User: What is the target, and where does the binder sit on it?

Advisor: It is eIF1 from Endopterygota, a translation initiation factor that helps the ribosome choose start codons. A nanobody is modelled against a site formed mainly by helices and neighboring loops. All structures and binding outcomes here are model predictions, and experiments might show something different.

User: Here is the target sequence: MSIQNLNTFDPFADAIKGADDDVQDGLVHIRIQQRNGRKTLTTVQGLSAEYDLKKIVRACKKEFACNGTVIEHPEYGEVLQLQGDQRENICQWLTKSGLAKPDQLKVHGF

And the starting nanobody: QVQLQESGGGLVQAGGSLRLSCAASGSIDIISLTGWYRQAPGKQRELLASIWLNGSTNYADSVKDRFTISRDNAKNTVYLQINSLKPEDTAVYYCNSYGLGRSSPDDNYWGQGTQVTVSS

Computed backbone of the complex, before any changes:
Amino acid sequence: MSIQNLNTFDPFADAIKGADDDVQDGLVHIRIQQRNGRKTLTTVQGLSAEYDLKKIVRACKKEFACNGTVIEHPEYGEVLQLQGDQRENICQWLTKSGLAKPDQLKVHGF
Amino acid sequence: QVQLQESGGGLVQAGGSLRLSCAASGSIDIISLTGWYRQAPGKQRELLASIWLNGSTNYADSVKDRFTISRDNAKNTVYLQINSLKPEDTAVYYCNSYGLGRSSPDDNYWGQGTQVTVSS
């Protein structure tokens, strides 16, 4: 795959192992993606539509000291994207903030 | 939008106790974190305690043995029990909440404060 295709990049491509059984199953999916072997991204998909993901990303950027944004996925809707491997941090944050129970979280990618 | 109202302050003798209340009203937002702060004249505002929606708490070392934060979700109210009060605890006490809902553009809310005065 050419590096020149970064603009069409699918943030879920590297985490597709087991992904087909995860879509719209009532869980919050936490995925890790690594591009070029040096840059890791953490994505969070499936949060309730009642939550404002821009507020969530703003809080997470402060608490985890990382960059982050909200992306729009054609199939999954709004997806939270954080720089780095934030899997543990975001699981703890979602649980304490009341946004997801531990049994609602599915962590992908090893 | 969320409005926060502190109450429960007042004049108290050293060694005494007060329970401060932070009541959220008009709320169409989802409050994930509430903190209690205080500010004495000429000093910086300091965080004393915080409580997450799931009940997890954090305390500043200076107060962890004397102050207790709690919440009553049915009343949309967060409490700060402040015991063994010292004259050094004299300050305006503020609550602050962080909201995560879509119903308001704001994500951070402050109350107007309640005065606590501790006499010796």

What happens with serine in place of the binder's Asp29 and asparagine in place of its Leu100, numbering each chain sequentially?

Advisor: This variant is predicted to be strongly damaging relative to the starting design, our initial reference. Asp29 in CDR1 forms a salt bridge with target Lys55, while Leu100 in CDR3 rests against target Lys55, Ile56, Trp93 and Leu99. The variant has no reliable pose, perhaps because it loses the charge or puts a polar amide in a greasy patch.

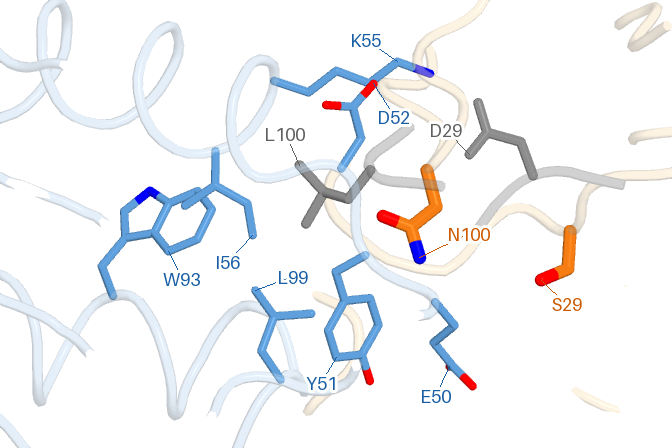
Asn100 and Ser29 overlaid on the earlier pose near target Lys55 and Ile56, with old side chains gray, new ones orange and target residues blue. The close-ups each come from a single predicted structure, whose polar contacts are dashed; the description keeps to bonds found in a majority of the models.

User: What about alanine in place of the binder's Leu100 and phenylalanine in place of its Arg102?

Advisor: The pair is predicted to be severely damaging, and its placement is uncertain. Arg102 in CDR3 hydrogen-bonds to the backbone of target Ala49 and Tyr51 and pairs with target Glu78. Phenylalanine can do neither, and alanine offers little hydrophobic surface.

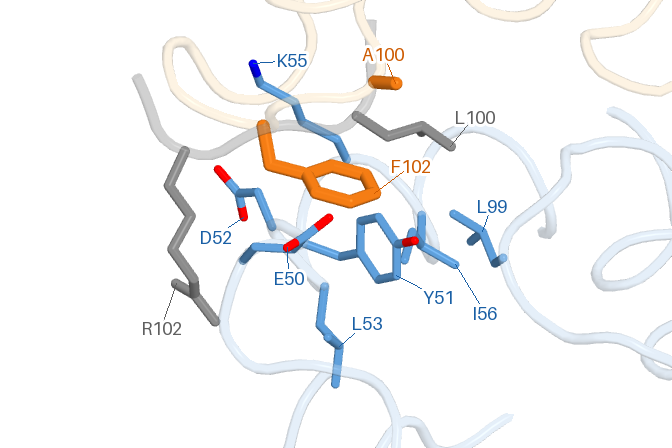
Phe102 and Ala100 laid onto the earlier pose beside target Glu50, Tyr51 and Ile56.

User: And tyrosine in place of the binder's Leu53, with valine in place of its Leu100?

Advisor: That is predicted to be advantageous, and it becomes the reference. Tyr53 in CDR2 keeps leucine's packing on target Ser97 and Gly98 and adds a backbone hydrogen bond with target Lys96. Val100 loses contact with target Lys55 and Trp93 but retains Ile56, Leu99 and a backbone bond with Asp52. Binder Arg102 gains a backbone bond with target Glu50. Either edit could be responsible.

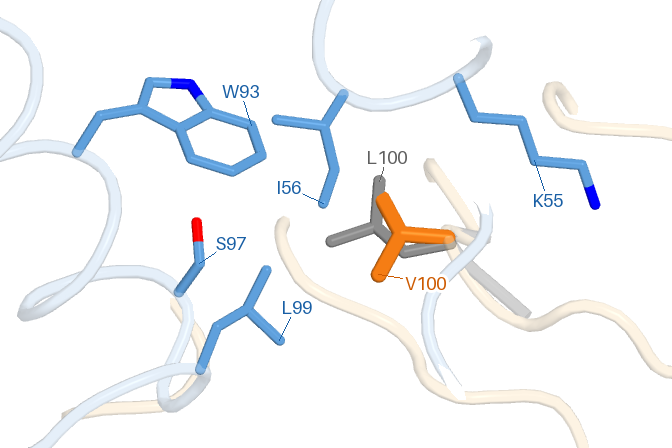
Valine in place of Leu100, with target Ile56, Trp93 and Leu99.

User: How about arginine in place of Gly99 and leucine in place of Pro105 in the binder?

Advisor: Together they are predicted to be highly damaging, with no dependable pose. Both original residues only graze target Lys55, so lost contacts explain little. Glycine and proline may instead help shape CDR3.

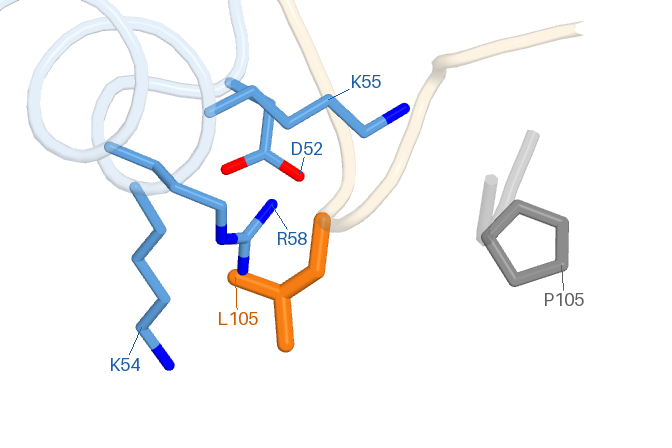
Leucine in place of Pro105, overlaid on the earlier pose near target Lys55 and Arg58.

User: Suppose the binder has glutamine in place of Trp52, leucine in place of Val100 and aspartate in place of Pro105?

Advisor: The combination is predicted to be very damaging and cannot be placed confidently. Trp52 in CDR2 lies against target Glu63, Trp93, Lys96 and Ser97, a surface glutamine would cover poorly. Since leucine already fits position 100 in the starting design, the missing ring is a plausible cause, though not an isolated one.

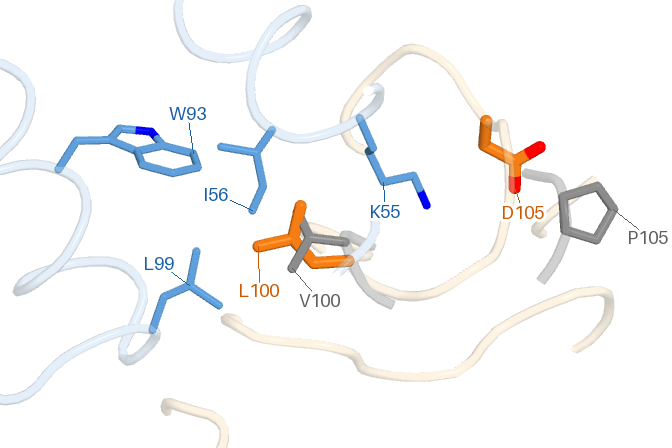
Leu100 and Asp105 in close-up with target Lys55, Ile56, Trp93 and Leu99.

User: What of threonine in place of the binder's Val100 and lysine in place of its Arg102?

Advisor: These conservative edits are predicted to be strongly damaging, leaving the pose unresolved. Threonine brings a hydroxyl to the hydrophobic contact with target Ile56 and Leu99. Lysine keeps the charge but may not reproduce arginine's spread of hydrogen bonds.

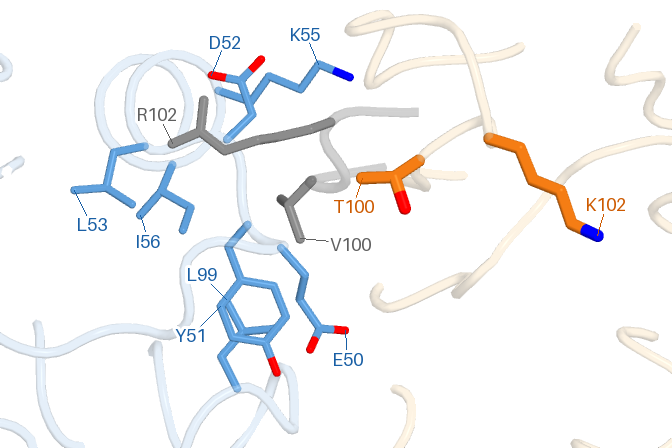
Lys102 and Thr100 laid onto the earlier pose by target Glu50, Tyr51 and Ile56.

User: And alanine in place of Ile30, with asparagine in place of Arg102, on the binder?

Advisor: The effect is predicted to be severely damaging, and no clear pose emerges. Both original residues lean on target Glu50 and Tyr51. Shortening them probably uncovers that loop, and neutral asparagine cannot form the salt bridge with target Glu78.

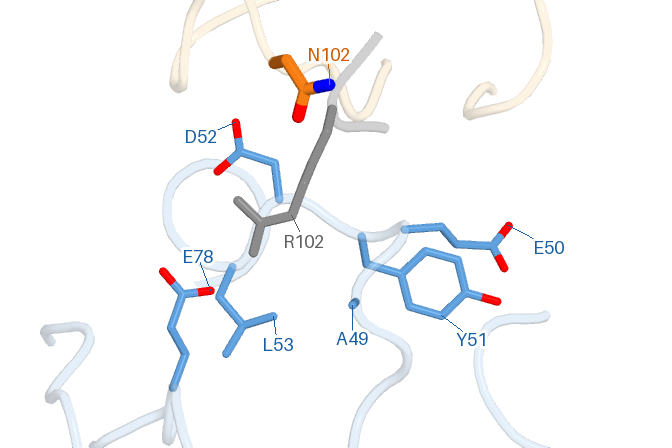
Asparagine in place of Arg102, overlaid on the earlier pose near target Glu50, Tyr51 and Glu78.

User: What about glycine in place of the binder's Ser56 and tyrosine in place of its Asp106?

Advisor: This is predicted to be heavily damaging, without a trustworthy pose. Ser56 merely brushes target Lys96, and Asp106 bonds to target Lys55 through its backbone, which tyrosine could also do. The contacts leave the result unexplained.

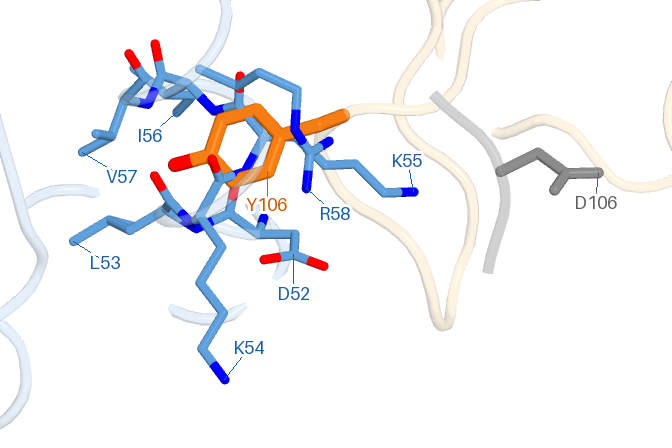
Tyrosine in place of Asp106, laid onto the earlier pose beside target Lys55 and Arg58.

User: How do aspartate in place of the binder's Tyr53 and threonine in place of its Asp107 fare?

Advisor: They are predicted to be very damaging. The pose shifts, and Asp53 gives up target Lys96, Ser97 and Gly98 for a faint touch on Tyr51. Thr107 meets target Lys55 and Ala59 but lacks aspartate's salt bridge with Arg58. Binder Trp52 also leaves target Glu63 and Trp93, and new CDR1 contacts apparently fail to compensate.

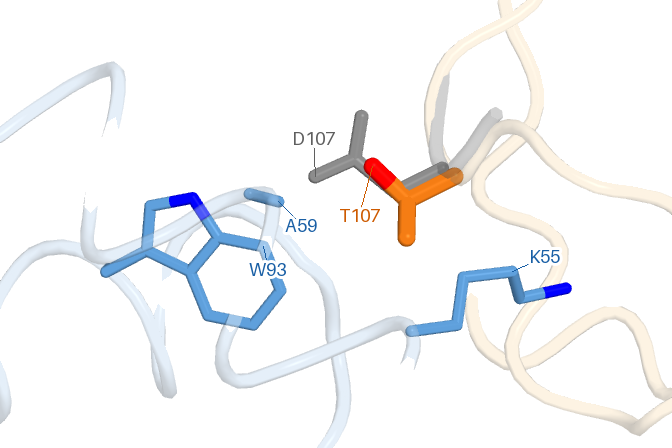
Threonine in place of Asp107 near target Lys55 and Ala59, with the old binder laid onto the new pose.

User: And glycine in place of the binder's Tyr53, with aspartate in place of its Pro105?

Advisor: This pair is predicted to be advantageous and is carried forward as the reference. Gly53 keeps the backbone bond with target Lys96 but drops the packing on Ser97 and Gly98, suggesting that a side chain is dispensable here. Asp105, like proline, hardly reaches target Lys55, and binder Trp52 loses target Glu63. These contacts do not explain the gain.

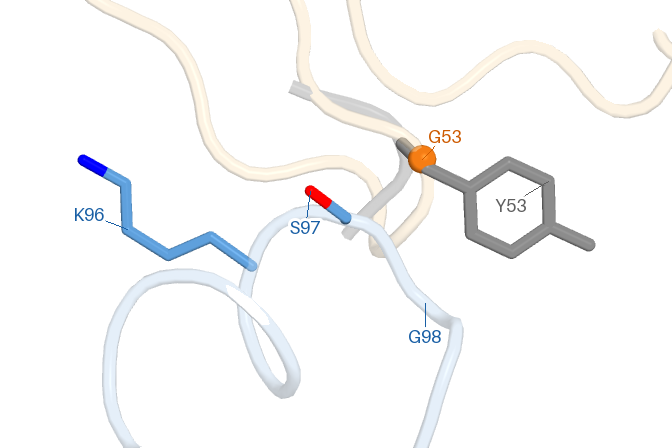
Glycine in place of Tyr53, with target Lys96, Ser97 and Gly98.

User: What if the binder has threonine in place of both Ile28 and Ser32, and glutamate in place of Asp107?

Advisor: The trio is predicted to be advantageous, making it the new reference. Position 28 has no consistent target contact before or after. Thr32 in CDR1 keeps target Ser97 and also reaches Leu99, plausibly through its extra methyl group. Glu107 preserves the salt bridge with target Arg58, and binder Val100 gains packing on target Lys55. No single edit can be credited.

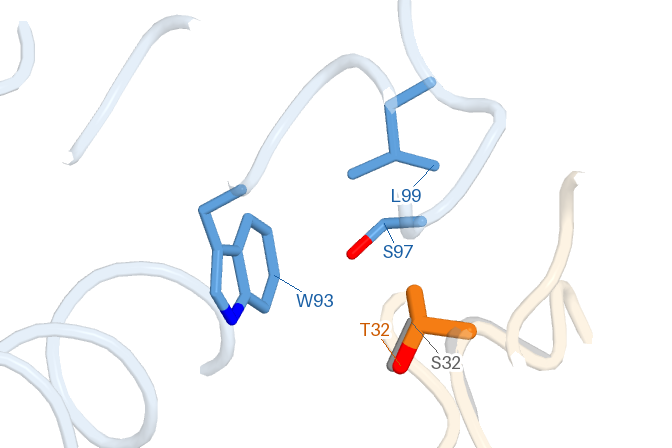
Threonine in place of Ser32, with target Trp93, Ser97 and Leu99.

User: What about phenylalanine in place of the binder's Ser104 and tyrosine in place of its Glu107?

Advisor: These are predicted to be strongly damaging. The backbone bond from Ser104 to target Lys55 and the salt bridge from Glu107 to target Arg58 both disappear. The nanobody docks differently, with Phe104 on another patch around target Leu41, Thr69 and Leu82, and Tyr107 making no lasting contact.

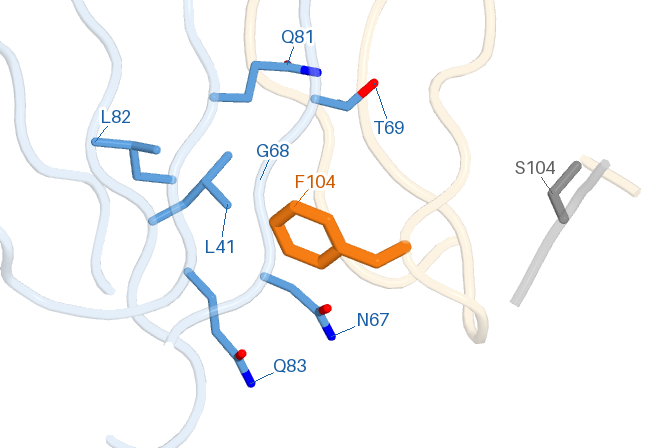
Phenylalanine in place of Ser104 near target Leu41, Thr69 and Leu82, with the old binder laid onto the new pose.

User: And glutamate in place of Gly99, with isoleucine in place of Arg102, in the binder?

Advisor: The variant is predicted to be severely damaging, with its position uncertain. Isoleucine cannot supply arginine's side-chain hydrogen bonds or its pairing with target Glu78. Glutamate might also strain CDR3, where glycine scarcely meets the target.

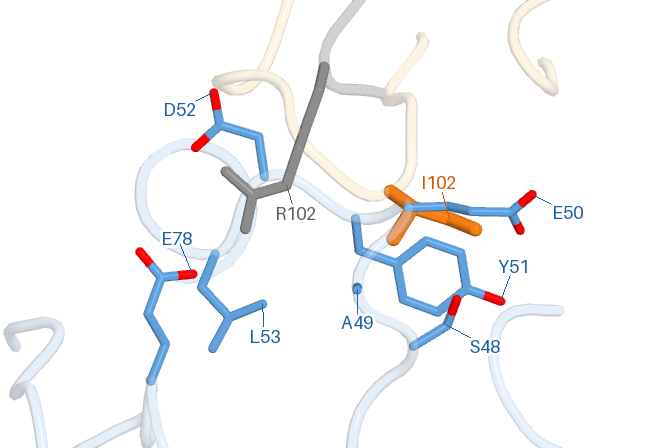
Isoleucine in place of Arg102, overlaid on the earlier pose by target Glu50, Tyr51 and Glu78.

User: How about proline in place of the binder's Gly53 and asparagine in place of its Arg102?

Advisor: Both together are predicted to be highly damaging, and no pose is convincing. Proline lacks a backbone NH and restricts the chain, which could disrupt Gly53's bond with target Lys96. Asparagine again removes the positive charge facing target Glu78.

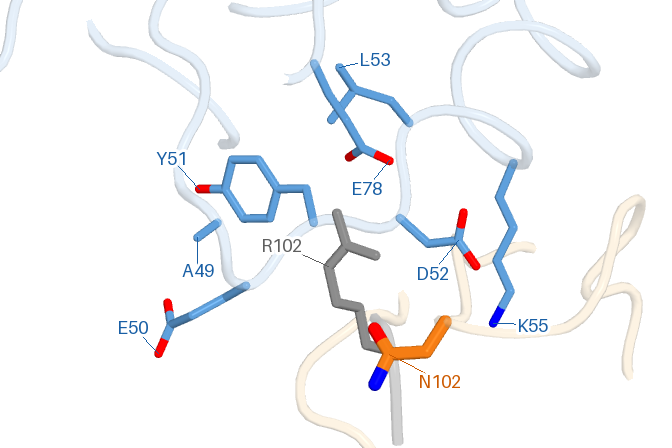
Asparagine in place of Arg102, laid onto the earlier pose near target Tyr51, Asp52 and Glu78.

User: What if proline in place of the binder's Gly53 comes with aspartate in place of its Ser104?

Advisor: That pairing is predicted to be very damaging. Pro53 touches target Ser97 but loses the backbone bond with Lys96, and binder Asn54 leaves target Thr95. Asp104 and binder Asp106 both lose their backbone bonds to target Lys55. Although binder Trp52 gains target Ser97, both loops appear less well anchored.

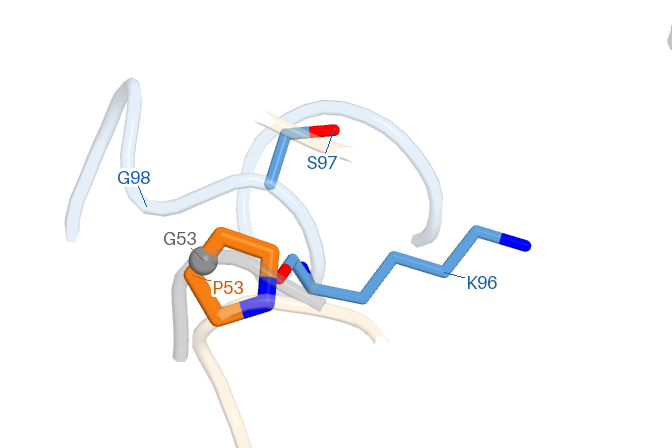
Proline in place of Gly53, with target Lys96, Ser97 and Gly98.

User: And isoleucine in place of the binder's Gly53, with lysine in place of its Tyr98?

Advisor: This change is predicted to be strongly damaging and yields no reliable pose. Tyr98 in CDR3 hydrogen-bonds to the backbone of target Lys55 and lies against Ala59. Lysine removes that ring and adds positive charge near a basic helix. Bulk alone at 53 is a weaker explanation, since leucine and tyrosine fit earlier.

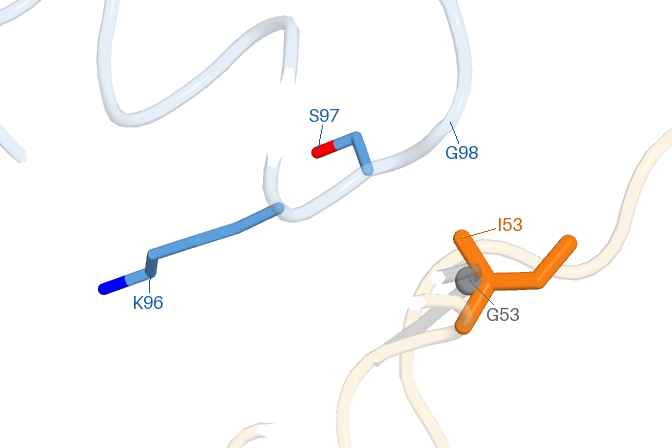
Isoleucine in place of Gly53, overlaid on the earlier pose beside target Lys96, Ser97 and Gly98.

User: What about a binder with arginine in place of Gly101, tryptophan in place of Arg102 and tyrosine in place of Glu107?

Advisor: The set is predicted to be heavily damaging. The original links to target Lys55, Glu78 and Arg58 vanish as the binder adopts another pose. Arg101 bonds to target Val70 and Gln81, Trp102 lies around target Leu41 and Leu82, and Tyr107 touches target Ile71. That surface seems a poor substitute.

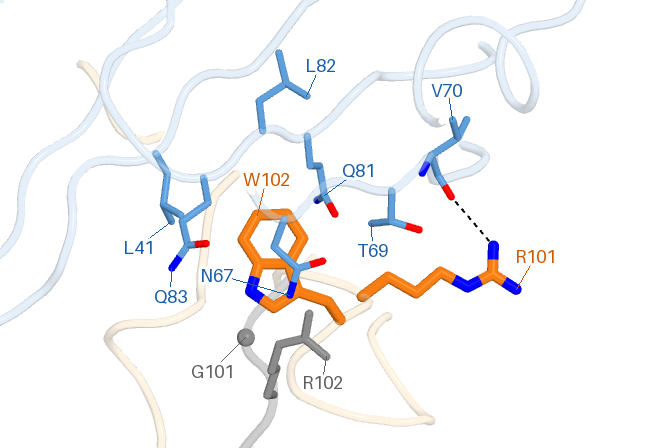
Trp102 and Arg101 near target Leu41, Val70 and Gln81, with the old binder laid onto the new pose.

User: And leucine in place of both Gly53 and Arg102, with proline in place of Val100, on the binder?

Advisor: These edits are predicted to be severely damaging, leaving the docking unsettled. Proline could disturb Val100's backbone bond with target Asp52, and Leu102 cannot reproduce arginine's polar network. Leucine at 53 is less suspect, since the starting design has it.

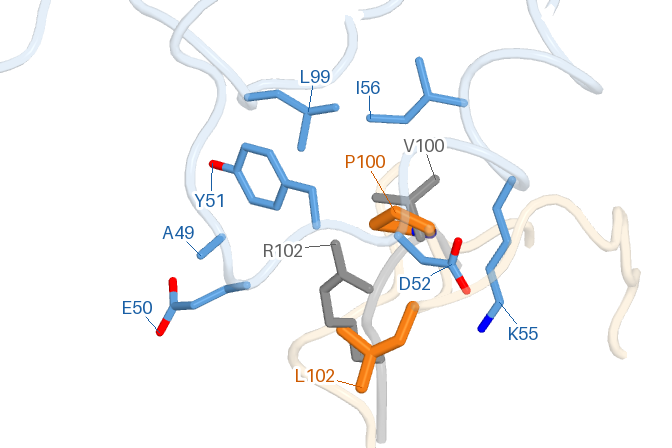
Leu102 and Pro100 laid onto the earlier pose near target Tyr51, Asp52 and Ile56.

User: What of leucine in place of the binder's Thr32 and glutamate in place of its Trp52?

Advisor: The outcome is predicted to be very damaging, with no credible pose. Leucine may crowd threonine's spot against target Ser97 and Leu99, while glutamate replaces the broad ring that covers target Trp93 and Lys96.

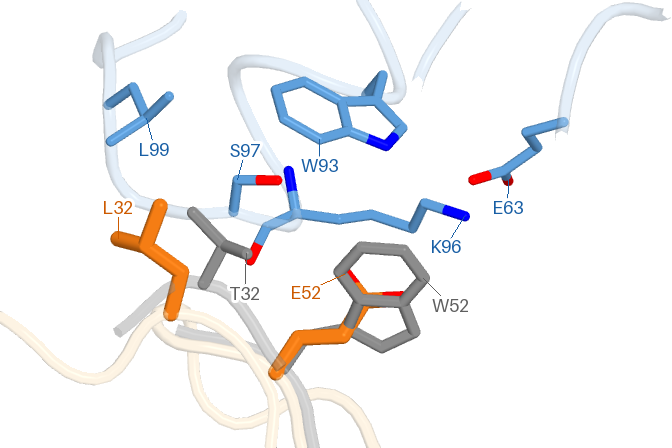
Leu32 and Glu52 overlaid on the earlier pose near target Trp93, Lys96, Ser97 and Leu99.

User: Which design comes out best overall?

Advisor: The reference carrying Thr28, Thr32, Gly53, Val100, Asp105 and Glu107 is predicted to be far better than the start, with a confidently modelled interface.

Its sequence is: QVQLQESGGGLVQAGGSLRLSCAASGSTDIITLTGWYRQAPGKQRELLASIWGNGSTNYADSVKDRFTISRDNAKNTVYLQINSLKPEDTAVYYCNSYGVGRSSDDENYWGQGTQVTVSS

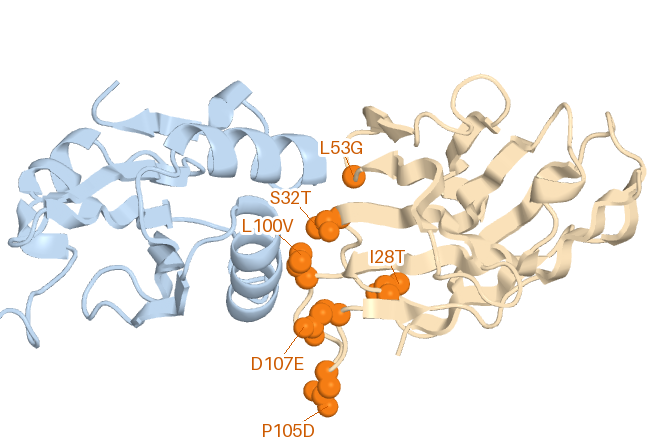
The whole final complex, with the target pale blue, the binder pale orange and side chains that differ from the start as orange spheres.

User: So what does this target want from a binder?

Advisor: Edits always come in groups, so individual preferences are inferences. The predictions favor arginine at binder position 102, bonding to the target's Ala49 to Tyr51 loop and Glu78, with binder Ile30 alongside. They favor a hydrophobic residue such as valine at 100 against target Ile56 and Leu99, threonine at 32, tryptophan at 52 over target Trp93 and Lys96, tyrosine at 98, and an acidic residue at 107 for target Arg58.

Backbone bonds also carry the modelled interface: binder Gly53 and Asn54 hold target Lys96, while binder Gly101, Ser104 and Asp106 hold target Lys55. The predictions disfavor variants that replace binder Arg102, Trp52 or Gly99, put polar residues at 100 or proline at 53, or add aromatic rings at 104, 106 or 107.